Researcher: The target is an archaeal protein of the DUF424 family, or possibly one domain of it. The site lies where a helix meets neighbouring strands and loops, and the binder is a nanobody.

Target sequence: MYVKFHIKGDRTVVAICDKDLIGKTLEDKKQCIEITERFYKGEKKTEKEVAVILQEATNINIIGKKSIALAIKQGVLDKEAVRKIKRIPHAQIYEGN

Starting nanobody: QVQLVESGGGLVQAGGSLRLSCAASGRNVSLYSVGWFRQAPGKERESVAAIMWSRGITHYADSVKGRFTISRDNSKNTVYLQMNSLKPEDTAVYYCAAARFVLLLLLGRPDYWGQGTQVTVSS

Computed backbone of the complex, before any changes:
């Protein structure tokens, strides 16, 4: 999984993404998600490392089957909060420590 | 800007205890996860312990588990490292460090470093 930290003053966003999604544009009738390198292509992290981030971060943008499954497993994301675009699961997690 | 000042280092016999303090000051210091690193002569700097800013969850290197305890007093913006059952191999310069995410501390990539305090453990 890729993890990218976005830090601006007192605000943070952590972008978490399955590796195979980088560079894709997912679009349907209602929405379009660009999985850009600038926002999503941080460093590769193990599941253990991502689990640590999920316990601490308060604002998470997360996309992909593997990434979403890990967030649910860690208890920081309810399955009912998961959205889909082109069958790819994604979510925005606020205060999910 | 975050500033970190360590204190509490010194000389101690094996089996003894020391308590290190890290006083943090500056903007948004309460949002920083804080950790302790150490560097022994001729070795690379290594992570020792860290504490999350948001939940107080702690992380320890395997070599110090059960002997060292990291804690945080948010009213004083101070992080402590209680070091018990000290061994000669614990001899090092100890550094306080801060990052917005504890993983960055565990990977050795803090945003801010203290000046370091010497801990020497004699046989």
């Amino acid at each position: 999984m890729y993890v990218k930290f976005h830090i601006k003053g007192d605000r943070t966003v952590v972008a978490i993404c399955d590796k195979d999604l980088i560079g894709k544009t997912l679009e349907d009738k209602k929405q379009c998600i660009e999985i850009t390198e600038r926002f999503y292509k941080g460093e590769k992290k193990t599941e253990k490392e991502v689990a640590v981030i999920l316990q601490e971060a308060t604002n998470i943008n997360i996309i992909g089957k593997k990434s979403i499954a890990l967030a649910i497993k860690q208890g920081v994301l309810d399955k009912e909060a998961v959205r889909k675009i082109k069958r790819i699961p994604h979510a925005q997690i606020y205060e999910g420590n | 800007q975050v500033q970190l000042v360590e204190s509490g280092g010194g000389l101690v016999q094996a089996g003894g205890s020391l308590r290190l303090s890290c006083a943090a000051s500056g903007r948004n210091v309460s949002l920083y996860s804080v950790g302790w690193f150490r560097q022994a002569p001729g070795k690379e700097r290594e992570s020792v312990a860290a504490i999350m800013w948001s939940r107080g969850i702690t992380h320890y290197a395997d070599s110090v588990k059960g002997r060292f305890t990291i804690s945080r007093d948010n009213s004083k913006n101070t992080v402590y490292l209680q070091m018990n059952s000290l061994k000669p191999e614990d001899t090092a310069v100890y550094y306080c460090a801060a990052a917005r995410f504890v993983l960055l501390l565990l990977l050795g990539r803090p945003d801010y470093w203290g000046q370091g305090t010497q801990v020497t453990v004699s046989s």

Modeller: All structures and binding effects here are predicted in silico, not measured. Numbering is sequential along each chain, with no antibody scheme. The target's helix presents E49, V52, I53, Q55 and E56, its strands carry F5, I7, T12, V14, E43 and K45, and its loops add G9, D10, A57, T58 and E95. Each mutant is compared with the baseline, the best design so far.

Researcher: Take S to R at position 54, in CDR2. The serine only grazes the target's E56 and N97. What happens?

Modeller: The mutant ranks far higher and becomes the baseline. R54 hydrogen-bonds to the backbone of the target's Q55 and packs against E56 and T58, although the binder's L104 loses contact with target F5. Arginine probably spans a gap that serine cannot, and its charge suits this acidic surface.

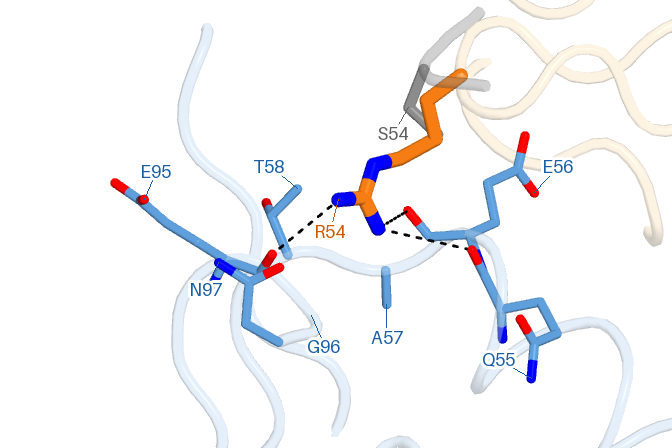
S to R at position 54 near target Q55, E56, T58 and E95, with the old side chain gray, the new one orange and target residues blue. Each close-up shows one of several predicted models, with close polar atoms joined by dashes; the text follows the consensus of the predictions, so the two can differ.

Researcher: What about V to H at position 102, in CDR3? The valine rests against the target's E56 and hydrogen-bonds to it through its own backbone.

Modeller: Predicted binding is much weaker, and no reliable pose emerges. A larger, polar ring may not fit where the loop lies close enough for that backbone bond.

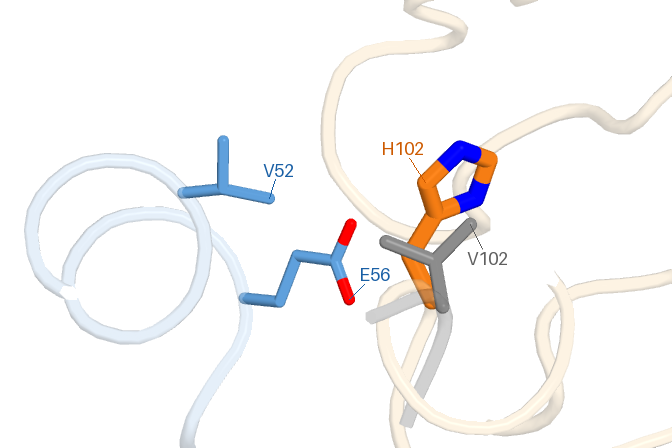
V to H at position 102, with target V52 and E56.

Researcher: In CDR2, R55 lies against the target's Q55 and hydrogen-bonds to both its side chain and its backbone. How does R to Q at position 55 fare?

Modeller: It ranks far lower, and the binder's placement becomes uncertain. Glutamine can still donate hydrogen bonds, but it is shorter and neutral, so arginine's reach or charge seems to matter.

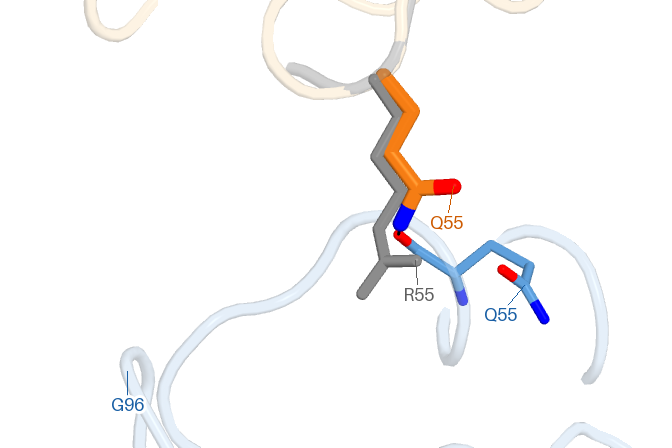
R to Q at position 55, with target Q55 and G96.

Researcher: F101 in CDR3 nestles among the target's F5, I7, T12, V14, E56 and A57. What does F to I at position 101 do?

Modeller: The mutant badly underperforms in silico, with no dependable complex. Isoleucine is hydrophobic too, but it probably cannot fill this largely nonpolar pocket as a broad, flat ring does.

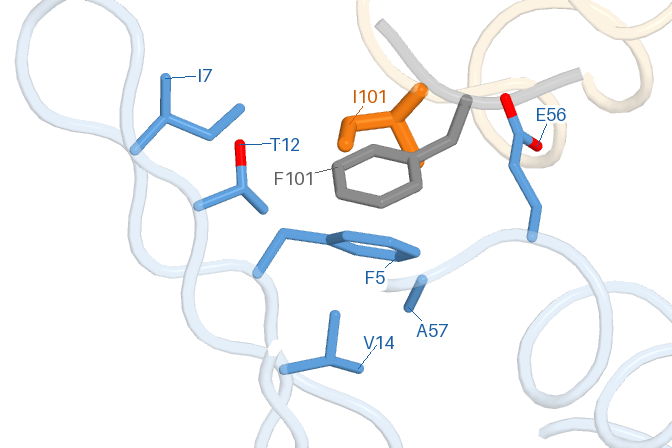
F to I at position 101, with target F5, I7, T12, V14, E56 and A57.

Researcher: And V to P at position 102, where valine has the packing and backbone bond with target E56?

Modeller: Predicted binding is sharply reduced, and the pose is unresolved. Proline has no backbone NH to donate and restricts the loop's shape. Either could upset the close fit against E56.

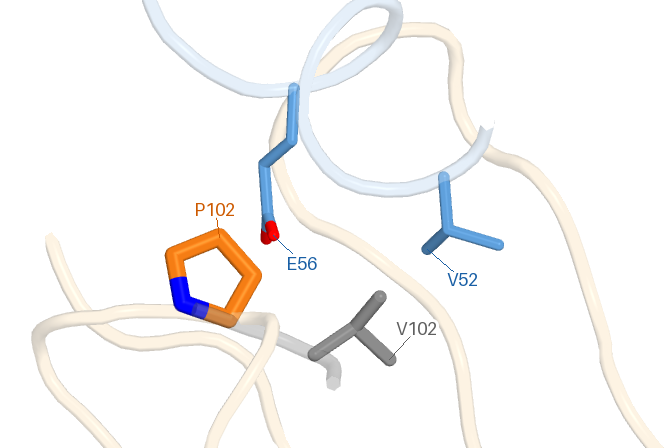
V to P at position 102, laid onto the earlier design's pose, with target V52 and E56.

Researcher: Consider R to S at position 100, in CDR3. The arginine leans on the target's I7 and hydrogen-bonds to the backbone of G9 and D10.

Modeller: This one ranks far below the baseline and has no trustworthy pose. Serine is probably too short either to cover I7 or to reach that target loop.

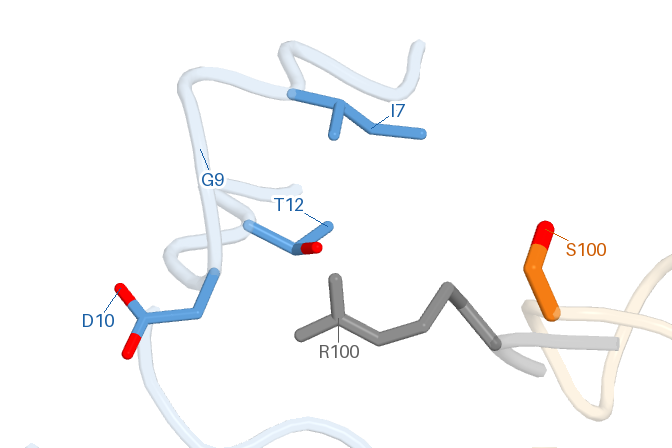
R to S at position 100, with target I7, G9, D10 and T12.

Researcher: What of V to K at position 102? That puts a positive charge where valine meets the target's acidic E56.

Modeller: Predicted binding is far weaker, with no settled placement. A nearby opposite charge is not enough. Taken with histidine and proline, this suggests that the position needs a compact side chain on a backbone free to hydrogen-bond.

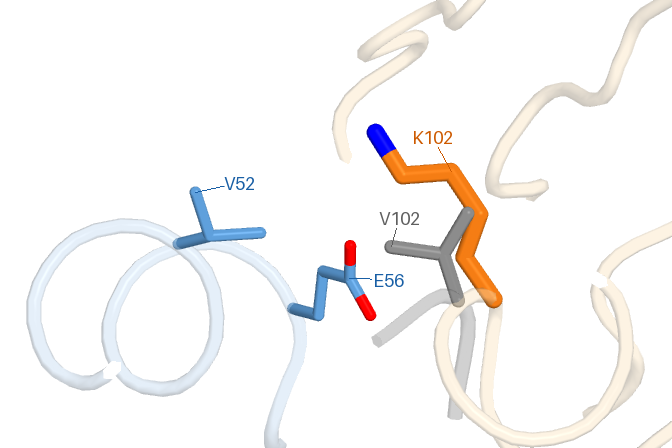
V to K at position 102, with target V52 and E56.

Researcher: Here is a pair: M to R at position 52 and L to Y at position 103. The methionine, in CDR2, contacts the target's Q55 and E56. The leucine, in CDR3, contacts its K45, E49 and I53.

Modeller: Together they rank much lower, and the complex is poorly defined. Both put longer or bulkier polar groups in place of nonpolar packing against the helix, but this mutant cannot show which is responsible.

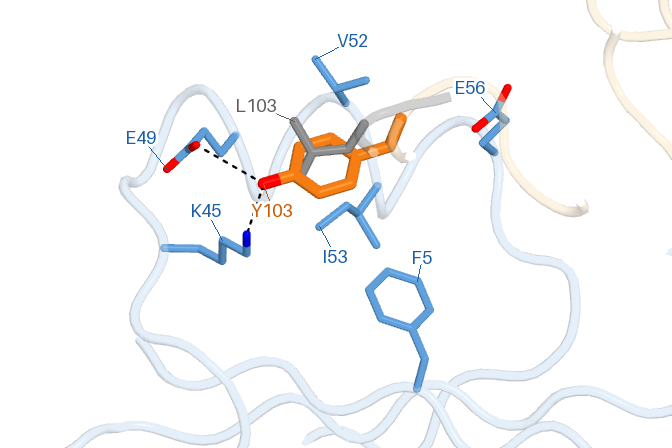
L to Y at position 103, with target K45, E49, V52 and I53.

Researcher: How about N to G at position 28, in CDR1? The asparagine just brushes the target's D10.

Modeller: Predicted binding is essentially unchanged, so the baseline stays. Glycine is just as marginal to D10, while the binder's R100 gains some packing on that residue. The asparagine side chain apparently contributes little.

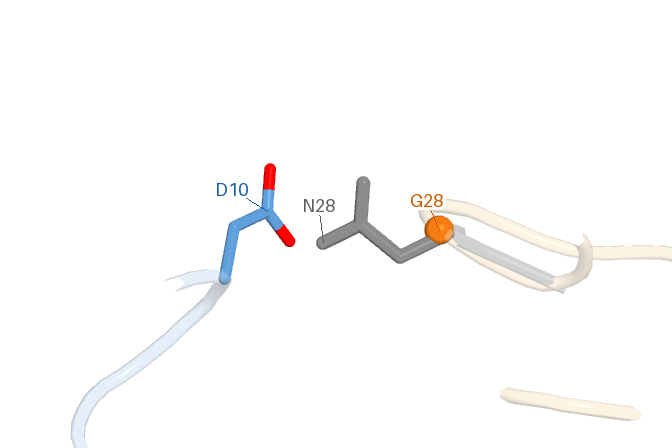
N to G at position 28, with target D10.

Researcher: Now L to F at position 103, where leucine sits against the target's K45, E49 and I53?

Modeller: It underperforms by a wide margin in silico and yields no convincing pose. Phenylalanine keeps the hydrophobic character, so the likelier problem is a rigid ring too bulky for the space beside the helix.

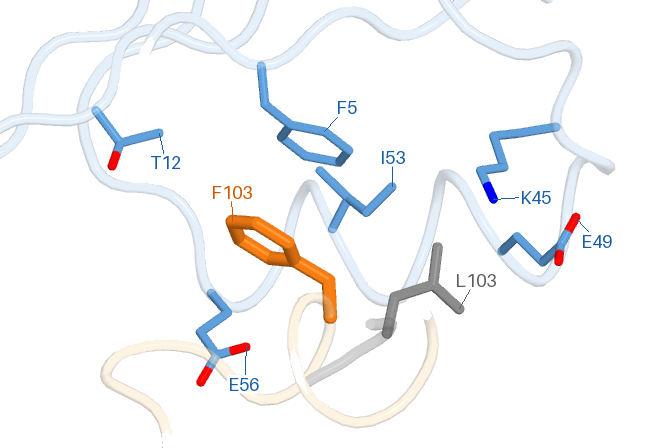
L to F at position 103, with target F5, K45, E49 and I53.

Researcher: Suppose R to K at position 100 comes with F to L at position 101. The arginine meets the target's I7, G9 and D10, and the phenylalanine occupies the pocket around F5 and V14.

Modeller: Predicted binding is greatly reduced, and the placement is unreliable. Lysine keeps the charge without arginine's flat, multi-donor head, and leucine stays nonpolar without the ring. Either loss, or both, could account for it.

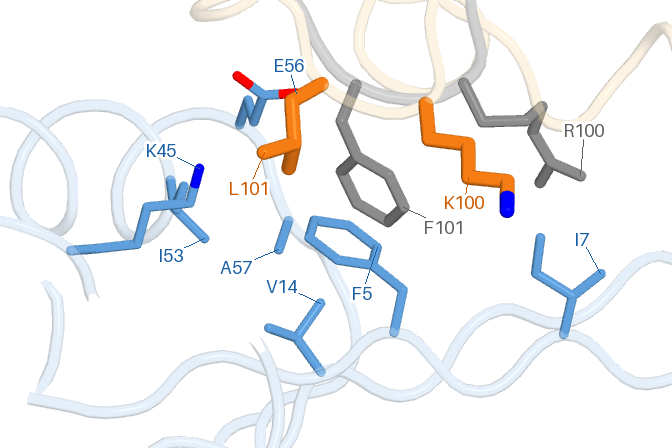
R to K at position 100 and F to L at position 101, with target F5, I7, V14, E56 and A57.

Researcher: In CDR1, what about N to A at position 28 with S to T at position 33? The asparagine hardly meets target D10, and the serine hydrogen-bonds to target E56.

Modeller: The pair ranks far lower. A28 stays peripheral, and T33 only skims E56, without the hydrogen bond. The binder's W53 also loses its packing on target E56 and T58, though L104 regains target F5. Since glycine is tolerated at 28, threonine's extra methyl is the likelier cause, but neither mutation is isolated.

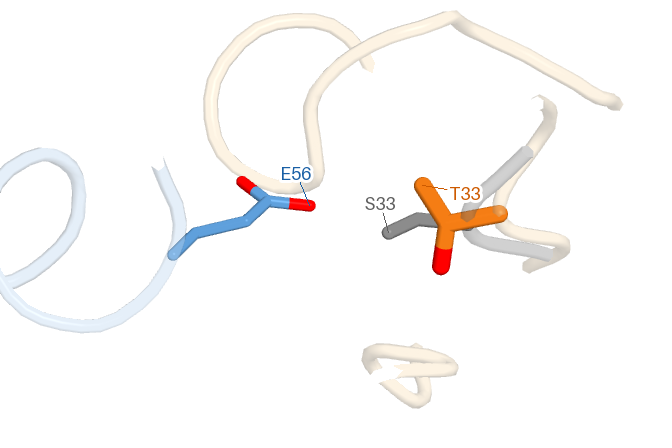
S to T at position 33, with target E56.

Researcher: L107 in CDR3 makes only glancing contact with the target's K45 and E49. What follows from L to P at position 107?

Modeller: Much weaker predicted binding, and no clear pose. Such faint contacts don't explain it. Proline may bend CDR3 away from the shape that positions its other residues.

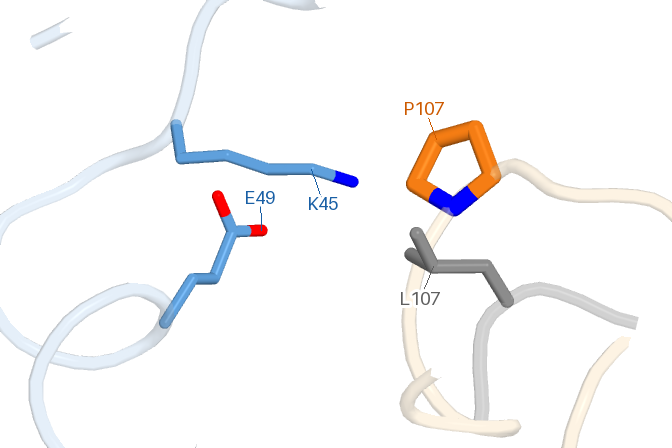
L to P at position 107, with target K45 and E49.

Researcher: What does L to Y at position 103 do alone, replacing the leucine against target K45, E49 and I53?

Modeller: It ranks far lower, with the binding mode unresolved. As with phenylalanine, the ring probably crowds the helix. Tyrosine could thus explain the earlier pair's result by itself, which leaves arginine at binder position 52 unjudged.

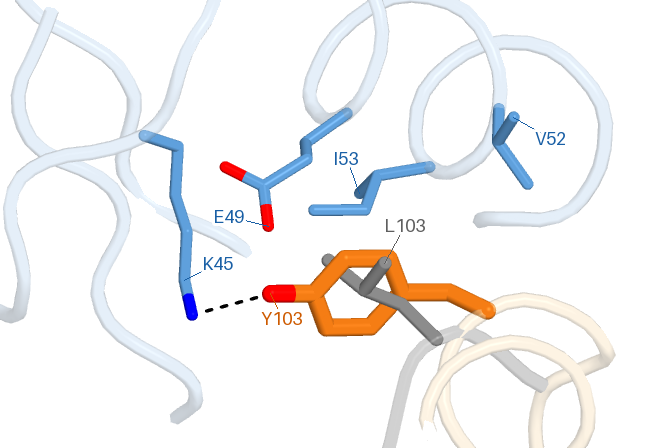
L to Y at position 103, with target K45, E49, V52 and I53.

Researcher: Take N to Y at position 28 with F to I at position 101. The asparagine is at the fringe of target D10, and the phenylalanine is in the pocket lined by F5, I7 and V14.

Modeller: In silico the mutant heavily underperforms, and no firm pose appears. Isoleucine at 101 does the same alone, so this says little about tyrosine at 28, except that it brings no rescue.

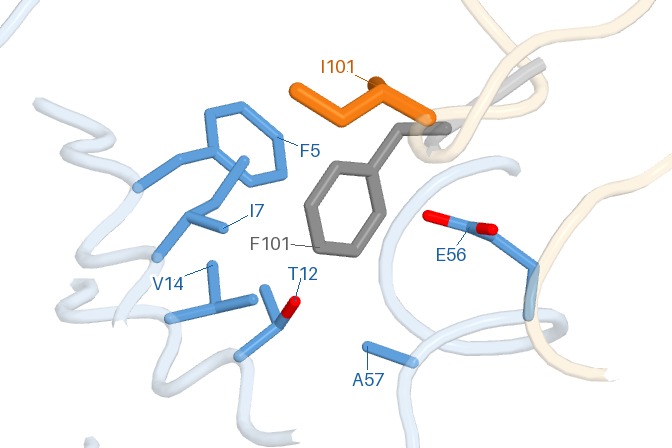
F to I at position 101, with target F5, I7, T12, V14, E56 and A57.

Researcher: And V to M at position 34 with L to I at position 103? The valine, in CDR1, has no consistent target contact, while the leucine touches target K45, E49 and I53.

Modeller: Predicted binding is improved, and both mutations enter the baseline. I103 packs against the target's E49, V52 and I53, trading K45 for V52, and M34 still has no stable contact with the target. Isoleucine's branched shape may suit the helix where rings don't, or methionine may support the loops from within. The pair shares the credit.

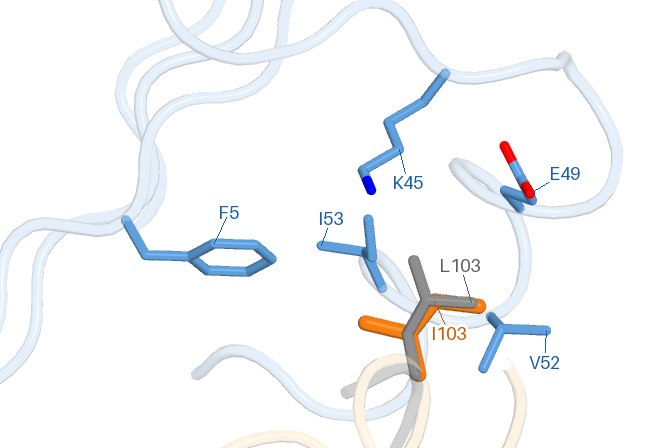
L to I at position 103, with target K45, E49, V52 and I53.

Researcher: In this baseline, R54 packs against the target's T58 and forms a salt bridge with E95. What about R to S at position 54, restoring the starting residue?

Modeller: The mutant ranks far lower. Serine makes only a faint contact with target E56, and both the salt bridge and the T58 packing disappear. That supports the inference that length and positive charge matter here.

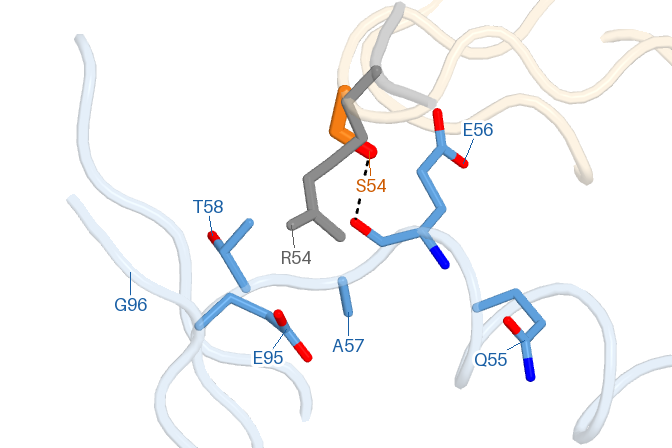
R to S at position 54, with target Q55, E56, T58 and E95.

Researcher: L104 in CDR3 has no lasting contact with the target in the baseline. How does L to F at position 104 fare?

Modeller: It outperforms the baseline in silico and replaces it. F104 packs against the target's F5, which leucine touches in only some designs. The larger ring probably reaches that aromatic side chain more readily.

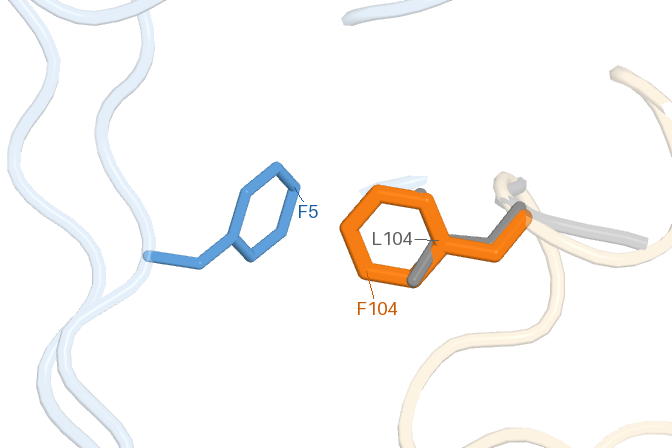
L to F at position 104, with target F5.

Researcher: What about F to T at position 101, where the ring contacts target F5, I7, T12, V14, E56 and A57?

Modeller: Predicted binding is much reduced, with no credible pose, so the baseline stands. Small, polar threonine would leave the pocket underfilled, in keeping with the isoleucine and leucine mutants.

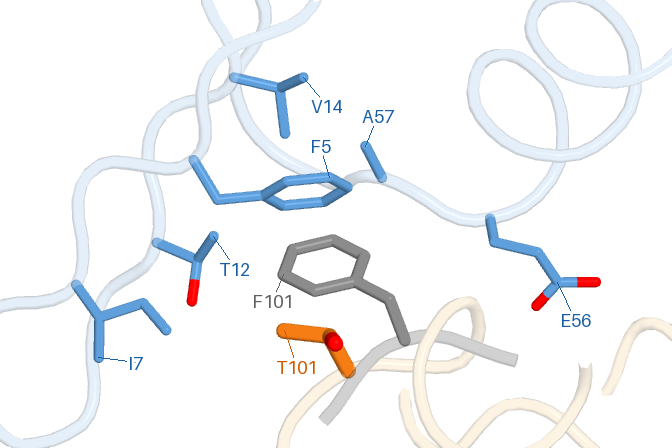
F to T at position 101, with target F5, I7, T12, V14, E56 and A57.

Researcher: Which design is best overall?

Modeller: The one carrying V to M at position 34, S to R at position 54, L to I at position 103 and L to F at position 104. It ranks far higher than the start, and its interface is predicted with confidence.

Final nanobody: QVQLVESGGGLVQAGGSLRLSCAASGRNVSLYSMGWFRQAPGKERESVAAIMWRRGITHYADSVKGRFTISRDNSKNTVYLQMNSLKPEDTAVYYCAAARFVIFLLLGRPDYWGQGTQVTVSS

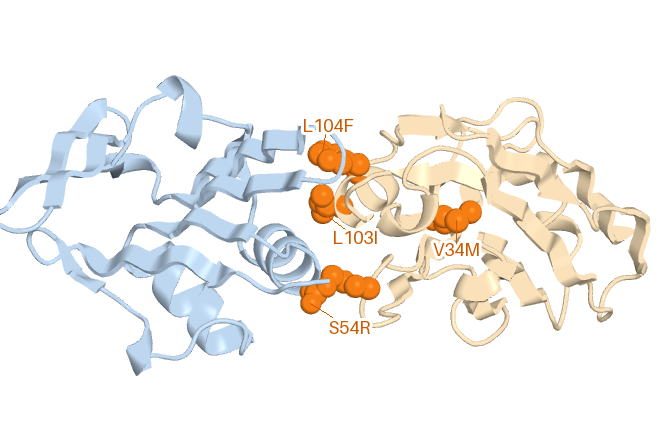
The whole final complex, with the target pale blue, the binder pale orange and the side chains that differ from the start as orange spheres.

Researcher: So what does this target want from a binder?

Modeller: In CDR3, the predictions favor a nonpolar stretch with a particular shape at each position. Phenylalanine at 101 fills the pocket around the target's F5, I7 and V14, and another at 104 meets F5. Position 103 suits an aliphatic side chain against the target's E49 and I53, with isoleucine favored in company with methionine at 34. Compact valine at 102 lets the backbone bond to target E56.

Around that core, they favor arginine at 100 to reach the backbone of the target's G9 loop, and arginines at 54 and 55, which in the final design both bond to the backbone of target Q55 and form salt bridges with E95. The binder's S33, M52 and W53 complete the contacts around target E56.

They disfavor shortening those arginines, removing the ring at 101, adding a ring at 103, placing histidine, lysine or proline at 102, and placing proline at 107. Threonine at 33 is also suspect, though it appears only in a pair.